Reshaping a minibinder against CheD

The starting design was a 78-residue minibinder that laid a four-stranded sheet across several loops of its target, the chemoreceptor glutamine deamidase CheD from Pararobbsia. All structures and effects described here were computed from predicted complexes and their interfaces, rather than measured.

Target sequence: MRMSEQARRFRLTRGAPQPEPRPEPEPEAIVRIGEAKRASNGVLKATLGSCVGIGLLWRSRGRCALAHCLLPDAPPSGGPLSAFGARYVEHALPVLFRLLEIERGAHGELEAVLVGGASLAKLGRGAAGQIGQHNVEAARARLAEAGIRIVLEQTGGVRGWQIMLDAAQMLYSAREIAVPHDRMTSPDEASYGHGRTR

Starting binder: MKDKKKYKKKMEKVIKEYFPDFNIEDYNVTLWERKGSIYALLEQRRKNDEGEYERVYFVFRMNEDGDVYDLVYKVEKE

The two are predicted to dock like this:
């Protein structure tokens, strides 16, 4: 037998030779709180606690964009929409569409990745923290209103999350991380040193 | 938002349990109602000991009496 069925199938599913790698690929970009960024030949990442990351992939154009939203809605007295401001989920999609340079008729081509919205350590007497859940609910609603399919959703939990979009390969991932970062989750974890300066 | 001073006092008291030197007057404070709760965003842009700028955020959710149900704290380098 000259070639196994599996070997033949493997050859048929492999793509053409990959293009020559670029000599200086762009370093990964961290999307900080309230930011949104685009990539066409690079990686976008965000680390998320109660924030949500809204990632969009536009496969036909090889573009990705990622927003890092802190809160579900802007205050009623909020200022005008910033072209690059994504602090509020309410503003995220218009900002992302502008970054992607996508027209309304093509929004249905987008795939969404929704990550974050963890319930971190509580302070005070109330129920479990809901800011993360409110961010997720807002993001789901906005994506549904825009007709954009969510291809990966990793939300909630009691730990943090990392979202990654790779625009060069049009890949995405989400992973739960071990510990919320930012040096505070409880009085015993405060960054003011061992002795506590109360 | 009525009674902004009341909510600021409540939030400062809670934060001082973690950061005794906290001074709420160093922060931009925004308060609003959302779906029956009081939300607050406290933010500051400051330099750390290495001279680098960072942003500090506190996000609160409270009832009308200022009882805190949620607090999120984040520090992020620019």
């Amino acid at each position: 037998m000259r070639m196994s069925e599996q070997a033949r199938r493997f050859r048929l599913t492999r793509g053409a030779p990959q293009p020559e790698p670029r000599p200086e690929p762009e370093p990964e970009a961290i999307v900080r709180i309230g930011e949104a960024k685009r990539a066409s030949n690079g990686v976008l990442k965000a680390t998320l606690g109660s924030c949500v990351g809204i990632g969009l992939l536009w496969r036909s154009r090889g573009r990705c964009a990622l927003a890092h939203c802190l809160l579900p809605d802007a205050p009623p007295s909020g200022g005008p929409l910033s072209a690059f401001g994504a602090r509020y989920v309410e503003h995220a999609l218009p900002v992302l569409f502008r970054l992607l340079e996508i027209e309304r008729g093509a929004h249905g081509e987008l795939e969404a990745v929704l990550v974050g919205g963890a319930s971190l350590a509580k302070l005070g007497r109330g129920a479990a923290g809901q800011i993360g859940q409110h961010n997720v609910e807002a993001a789901r609603a906005r994506l549904a209103e825009a007709g954009i399919r969510i291809v990966l959703e990793q939300t909630g939990g009691v730990r943090g999350w990392q979202i990654m979009l790779d625009a060069a390969q049009m890949l995405y991932s989400a992973r739960e991380i071990a510990v919320p970062h930012d040096r505070m989750t409880s009085p015993d974890e405060a960054s003011y040193g061992h002795g506590r300066t109360r | 938002m009525k009674d902004k001073k009341k909510y600021k006092k409540k939030m400062e008291k809670v934060i001082k349990e973690y950061f005794p030197d906290f001074n709420i007057e160093d922060y931009n404070v925004t308060l609003w109602e959302r779906k029956g709760s009081i939300y607050a965003l406290l933010e500051q842009r400051r330099k750390n000991d290495e001279g680098e700028y960072e942003r500090v955020y506190f996000v609160f959710r409270m009832n009308e009496d200022g009882d805190v149900y949620d607090l999120v704290y984040k520090v992020e380098k620019e």

At the centre, the binder's Tyr39, Leu41, Tyr57 and Val59 covered a hydrophobic patch formed by the target's Ile33, Leu70, Leu71 and Ile131. Nearby, binder Trp32 rested against the target's Pro75 and Pro76, while binder Arg34 and Glu43 formed salt bridges with target Asp73 and Arg87, respectively. This design served as the first lead.

1. Lys77Leu was predicted to make no difference to binding. Near the end of the binder's fourth strand, both side chains only grazed target Arg32, so removing the charge apparently mattered little. The mutation was not kept.

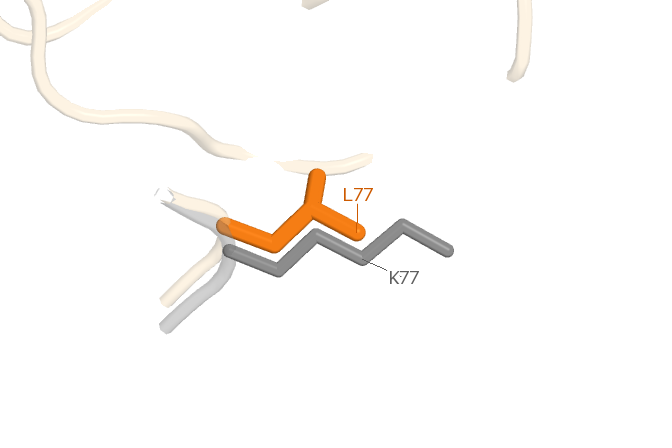
Lys77Leu, with the old side chain gray and the new one orange; target residues, blue in close-ups, are too distant to appear here. Dashes in these pictures mark polar contacts in a single prediction; only those that persist from model to model count as bonds in the text.

2. Trp32Ile/Tyr73Trp was modelled as a worse binder and was dropped. On the first strand, isoleucine kept target Pro75 and reached Tyr88, but gave up Leu71 and Pro76. On the fourth, the new tryptophan lost the tyrosine's packing against target Met184. Either loss could have contributed.

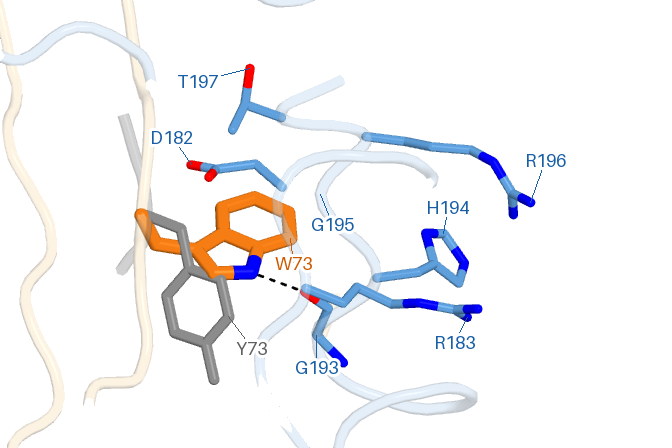
Tyr73Trp, with target Asp182, Arg183 and Gly193 through Thr197.

3. According to the structural model, Tyr57Phe/Asp70His greatly decreased binding, and it was discarded. On the third strand, phenylalanine preserved the contacts with target Ile33 and Leu70. On the fourth, histidine hydrogen-bonded to the target backbone at Ile131 instead of Gln130 and leaned on target Leu123, which lost contact with binder Tyr18 and Leu71. The bulkier ring may have disturbed this corner, although neither mutation was tested alone.

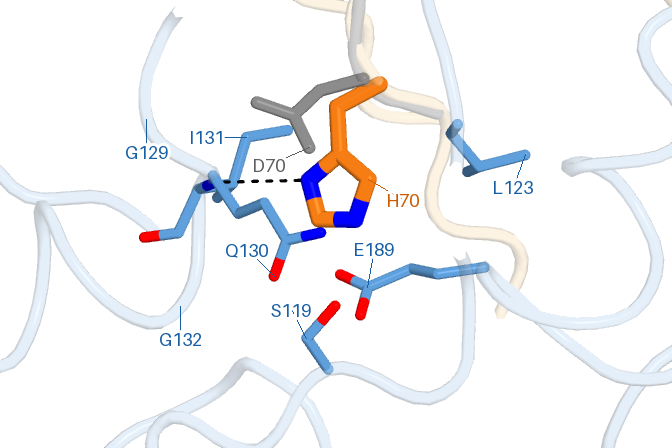
Asp70His, with target residues including Leu123, Gly129, Gln130 and Ile131.

4. Once Arg34Lys/Phe60Tyr was made, the predicted interaction was severely undermined, and the current lead stood. The binder's Arg34, on the first strand, had paired with target Asp73 and hydrogen-bonded to His134, whereas its Phe60, on the third, only brushed target Ile131. Lysine may have been unable to serve both of arginine's partners, but the variant could not be placed reliably, leaving no new contacts to check.

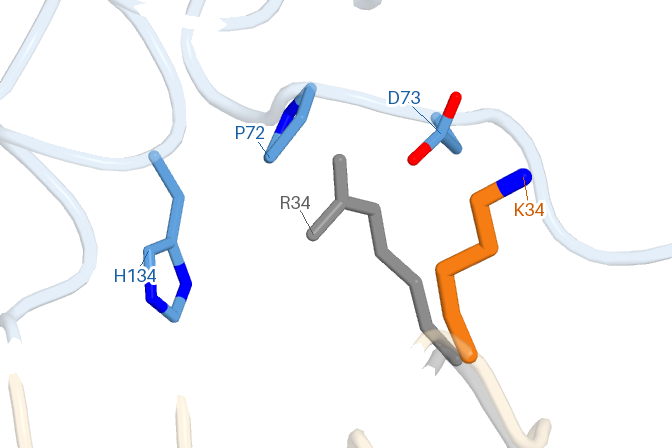
Arg34Lys, with target Pro72, Asp73 and His134.

5. Tyr39Trp was predicted to improve binding. On the second strand, tyrosine had touched target Leu71 and hydrogen-bonded to His134. Tryptophan gave up that bond but packed against Leu71, Pro72, Ile131 and His134, suggesting that its larger ring filled this largely nonpolar site better. Binder Val72 also gained contact with target Ser50 and Ile131. This variant became the current lead.

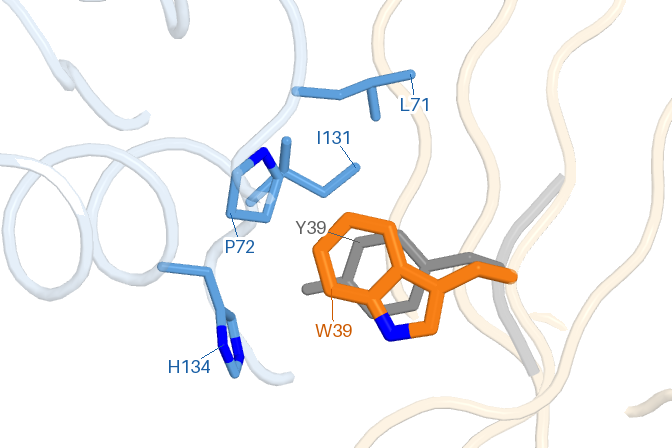
Tyr39Trp, with target Leu71, Pro72, Ile131 and His134.

6. Tyr73Lys/Lys74Tyr was computed to be a roughly neutral change and was not adopted. On the fourth strand, Tyr74 kept the contact with target Ile33, reached Leu70 and Leu120, and hydrogen-bonded to Ser50. However, binder position 73 let go of target Met184, and binder Val72 lost its recent contacts, so gains and losses may have cancelled.

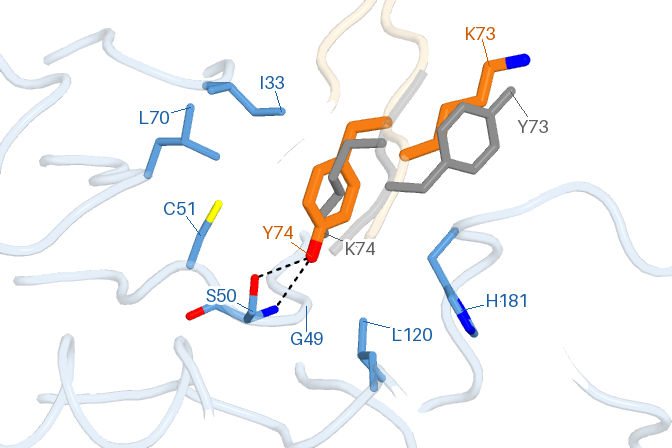
Tyr73Lys/Lys74Tyr, with target residues including Ile33, Ser50, Leu70, Leu120 and His181.

7. In the structural model, Leu71Val/Val75Ile left binding essentially unaffected, and the current lead stayed. Both mutations kept hydrophobic side chains on the fourth strand. The smaller Val71 still reached target Leu123, while Ile75 lost the valine's contact with target Arg183, apparently at little cost.

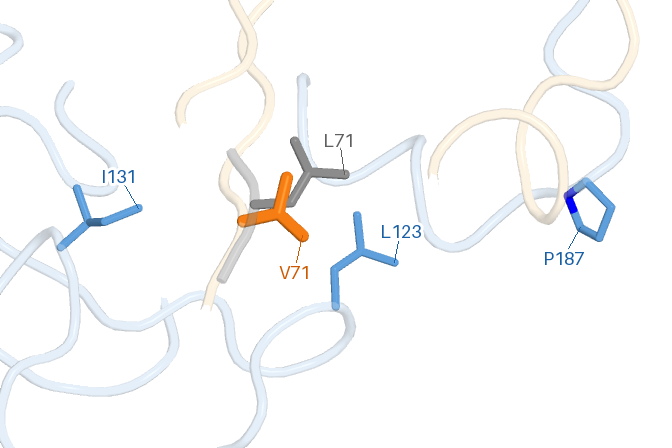
Binder Leu71Val, with target Leu123, Ile131 and Pro187.

8. With Tyr18Lys/Tyr69Leu/Tyr73Lys in place, the predicted interaction was strengthened. In the binder's helix, Lys18 settled against target Leu123, which the tyrosine had only skimmed in the current lead; lysine's long hydrocarbon stem allows such packing. On the fourth strand, position 69 remained peripheral and position 73 kept target Met184. The binder also shifted, bringing its Lys74 to target Ser50 and Leu70. No single mutation could be credited, and all three were carried forward.

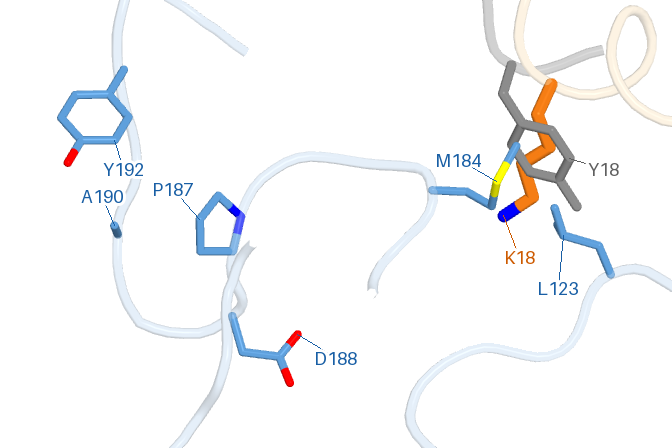
Tyr18Lys, with target residues including Leu123, Met184, Pro187 and Tyr192.

9. Phe19Gln/Val72Trp/Glu76Trp was predicted to impair binding severely and was rejected. In a binder loop, Gln19 lost the phenylalanine's contact with target Met184. On the fourth strand, Trp72 exchanged target Ile131 for Ile33, Ser50, Cys51 and Leu70, while Trp76 lost the glutamate's hydrogen bond to the target's Ile33 backbone. Packing on target Leu123 also disappeared. The large rings may have pushed the sheet out of position despite their new contacts.

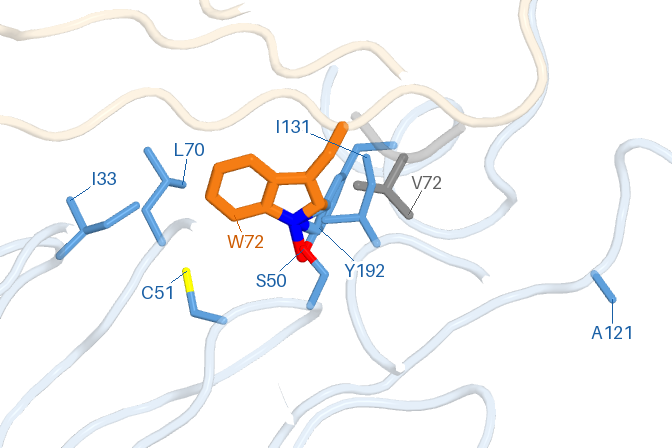
Val72Trp, with target residues including Ile33, Ser50, Cys51, Leu70 and Ile131.

10. Lys74Tyr alone was modelled as a roughly neutral change and was not retained. Both side chains touched target Ile33 and Leu70 and hydrogen-bonded to Ser50. Tyrosine gave up a salt bridge with target Asp182 and added a bond to the Ser50 backbone, plausibly an even trade.

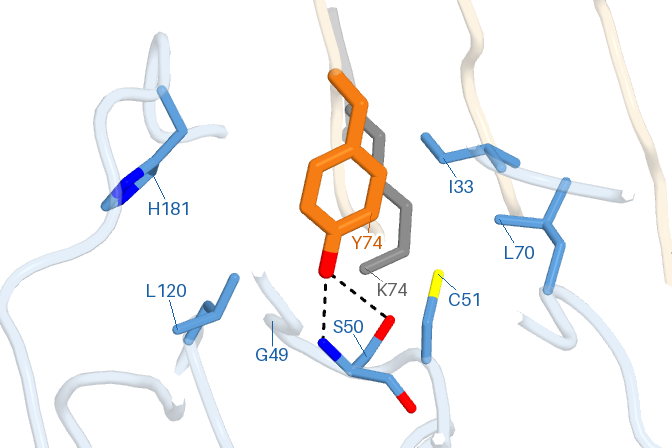
Lys74Tyr, with target residues including Ile33, Gly49, Ser50 and Leu70.

11. According to the model, Val75Tyr/Glu76Thr left binding about the same, so it was set aside. Tyr75, like the valine, only skirted the target. The shorter Thr76 stayed against target Ile33 but lost the backbone hydrogen bond and the contact with Arg32. Binder Phe19 gained target Thr197, but the contacts did not clearly explain why the losses were tolerated.

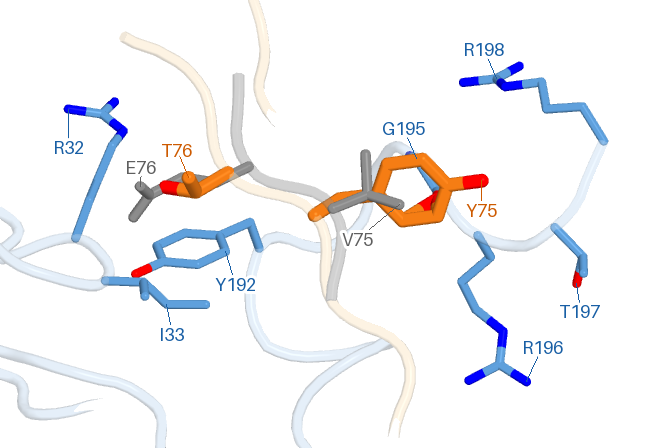
Val75Tyr/Glu76Thr, with the old binder laid onto the new pose and target residues including Arg32, Ile33 and Tyr192.

12. Once Leu71Val was made alone, the predicted interaction remained much as in the current lead. The binder's valine met target Tyr192 instead of Leu123, suggesting that either side chain could find a hydrophobic partner here. The leucine was kept.

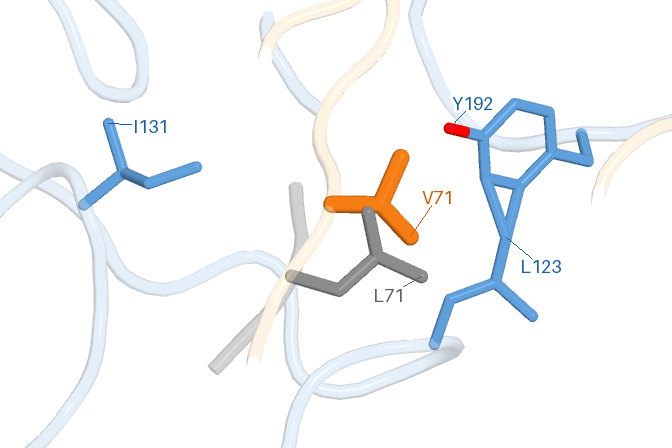
Binder Leu71Val, with target Leu123, Ile131 and Tyr192.

13. Glu50Lys/Leu69Lys was predicted to make no difference to binding and was not carried forward. Position 50, in a binder loop, had no lasting target contact with either charge. At position 69, lysine lost only the leucine's glancing contact with target Arg125 through Ala127, so little seemed to be at stake.

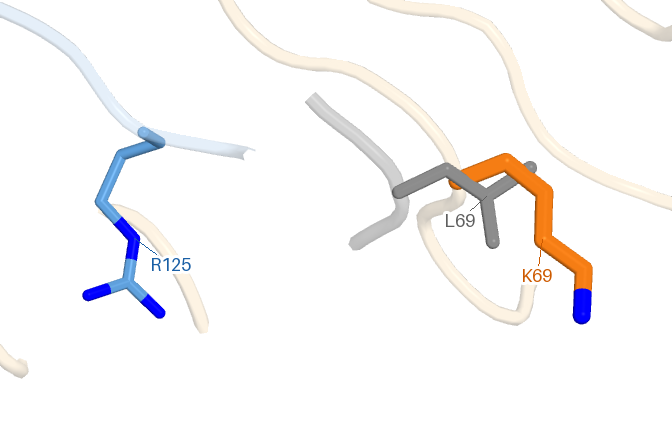
Leu69Lys, with target Arg125.

14. Trp32Tyr/Arg61Leu was modelled as a better binder. Tyr32 released target Leu71 but kept Pro75 and Pro76, added Ala74 and hydrogen-bonded to the Asp73 backbone. Aromatic rings pack well against proline, and the hydroxyl offered a polar anchor. On the third strand, Leu61 kept the arginine's contacts with target Gln130 and Ile131 without placing a charge beside the hydrophobic patch. Either mutation could have helped, and both entered the current lead.

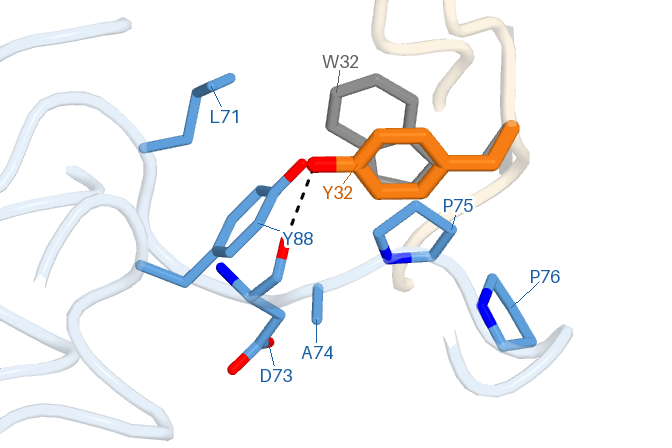
Trp32Tyr, with target Leu71, Asp73, Ala74, Pro75, Pro76 and Tyr88.

15. In the structural model, Glu54Arg left binding essentially unaffected, and it was not kept. Neither side chain at this third-strand position engaged the target consistently. Binder Lys74 regained contacts with target Ser50 and Leu70 that had lapsed in the previous variant, with no evident benefit.

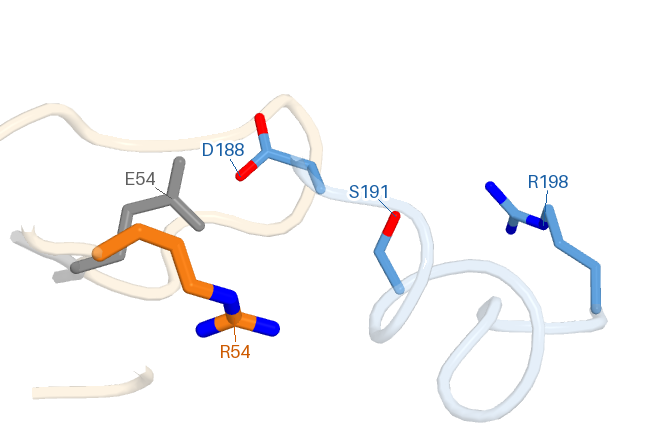
Glu54Arg, with target Asp188, Ser191 and Arg198.

The best design overall was variant 14, which carried Tyr18Lys/Trp32Tyr/Tyr39Trp/Arg61Leu/Tyr69Leu/Tyr73Lys. Its interface was modelled with confidence, and it was predicted to bind far better than the starting design.

Final binder: MKDKKKYKKKMEKVIKEKFPDFNIEDYNVTLYERKGSIWALLEQRRKNDEGEYERVYFVFLMNEDGDVLDLVKKVEKE

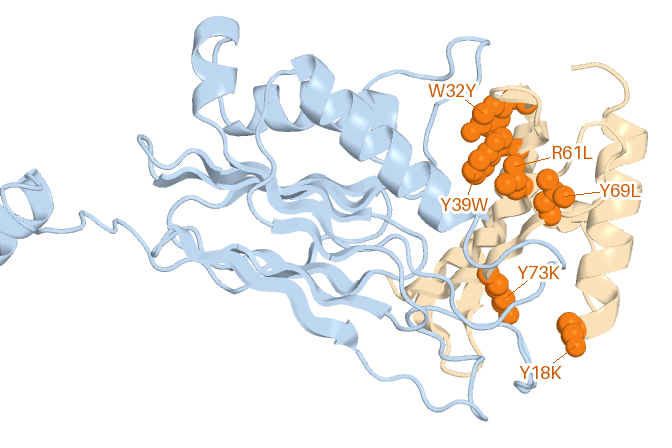
The whole final complex, with the target pale blue, the binder pale orange and the side chains that differ from the start as orange spheres.

For this target, the predictions favored a hydrophobic sheet face, with binder Trp39, Leu41, Tyr57 and Val59 covering the patch around target Leu70, Leu71 and Ile131. The large aromatic at position 39 had the clearest support, as the only gain traced to a single mutation. Tyrosine at 32, against the target's prolines, was favored together with leucine at 61, as was the combination of Lys18, Leu69 and Lys73. Around that core, every lead kept binder Arg34 and Glu43 opposite target Asp73 and Arg87, and binder Asp70 beside the target backbone at Gln130.

The predictions disfavored variants that removed the ring at binder position 32, put lysine at 34 or added bulk at 70 or 72, although each of these came with other mutations. They offered no reward for the charge reversals away from the interface, or for the modest hydrophobic swaps along the fourth strand.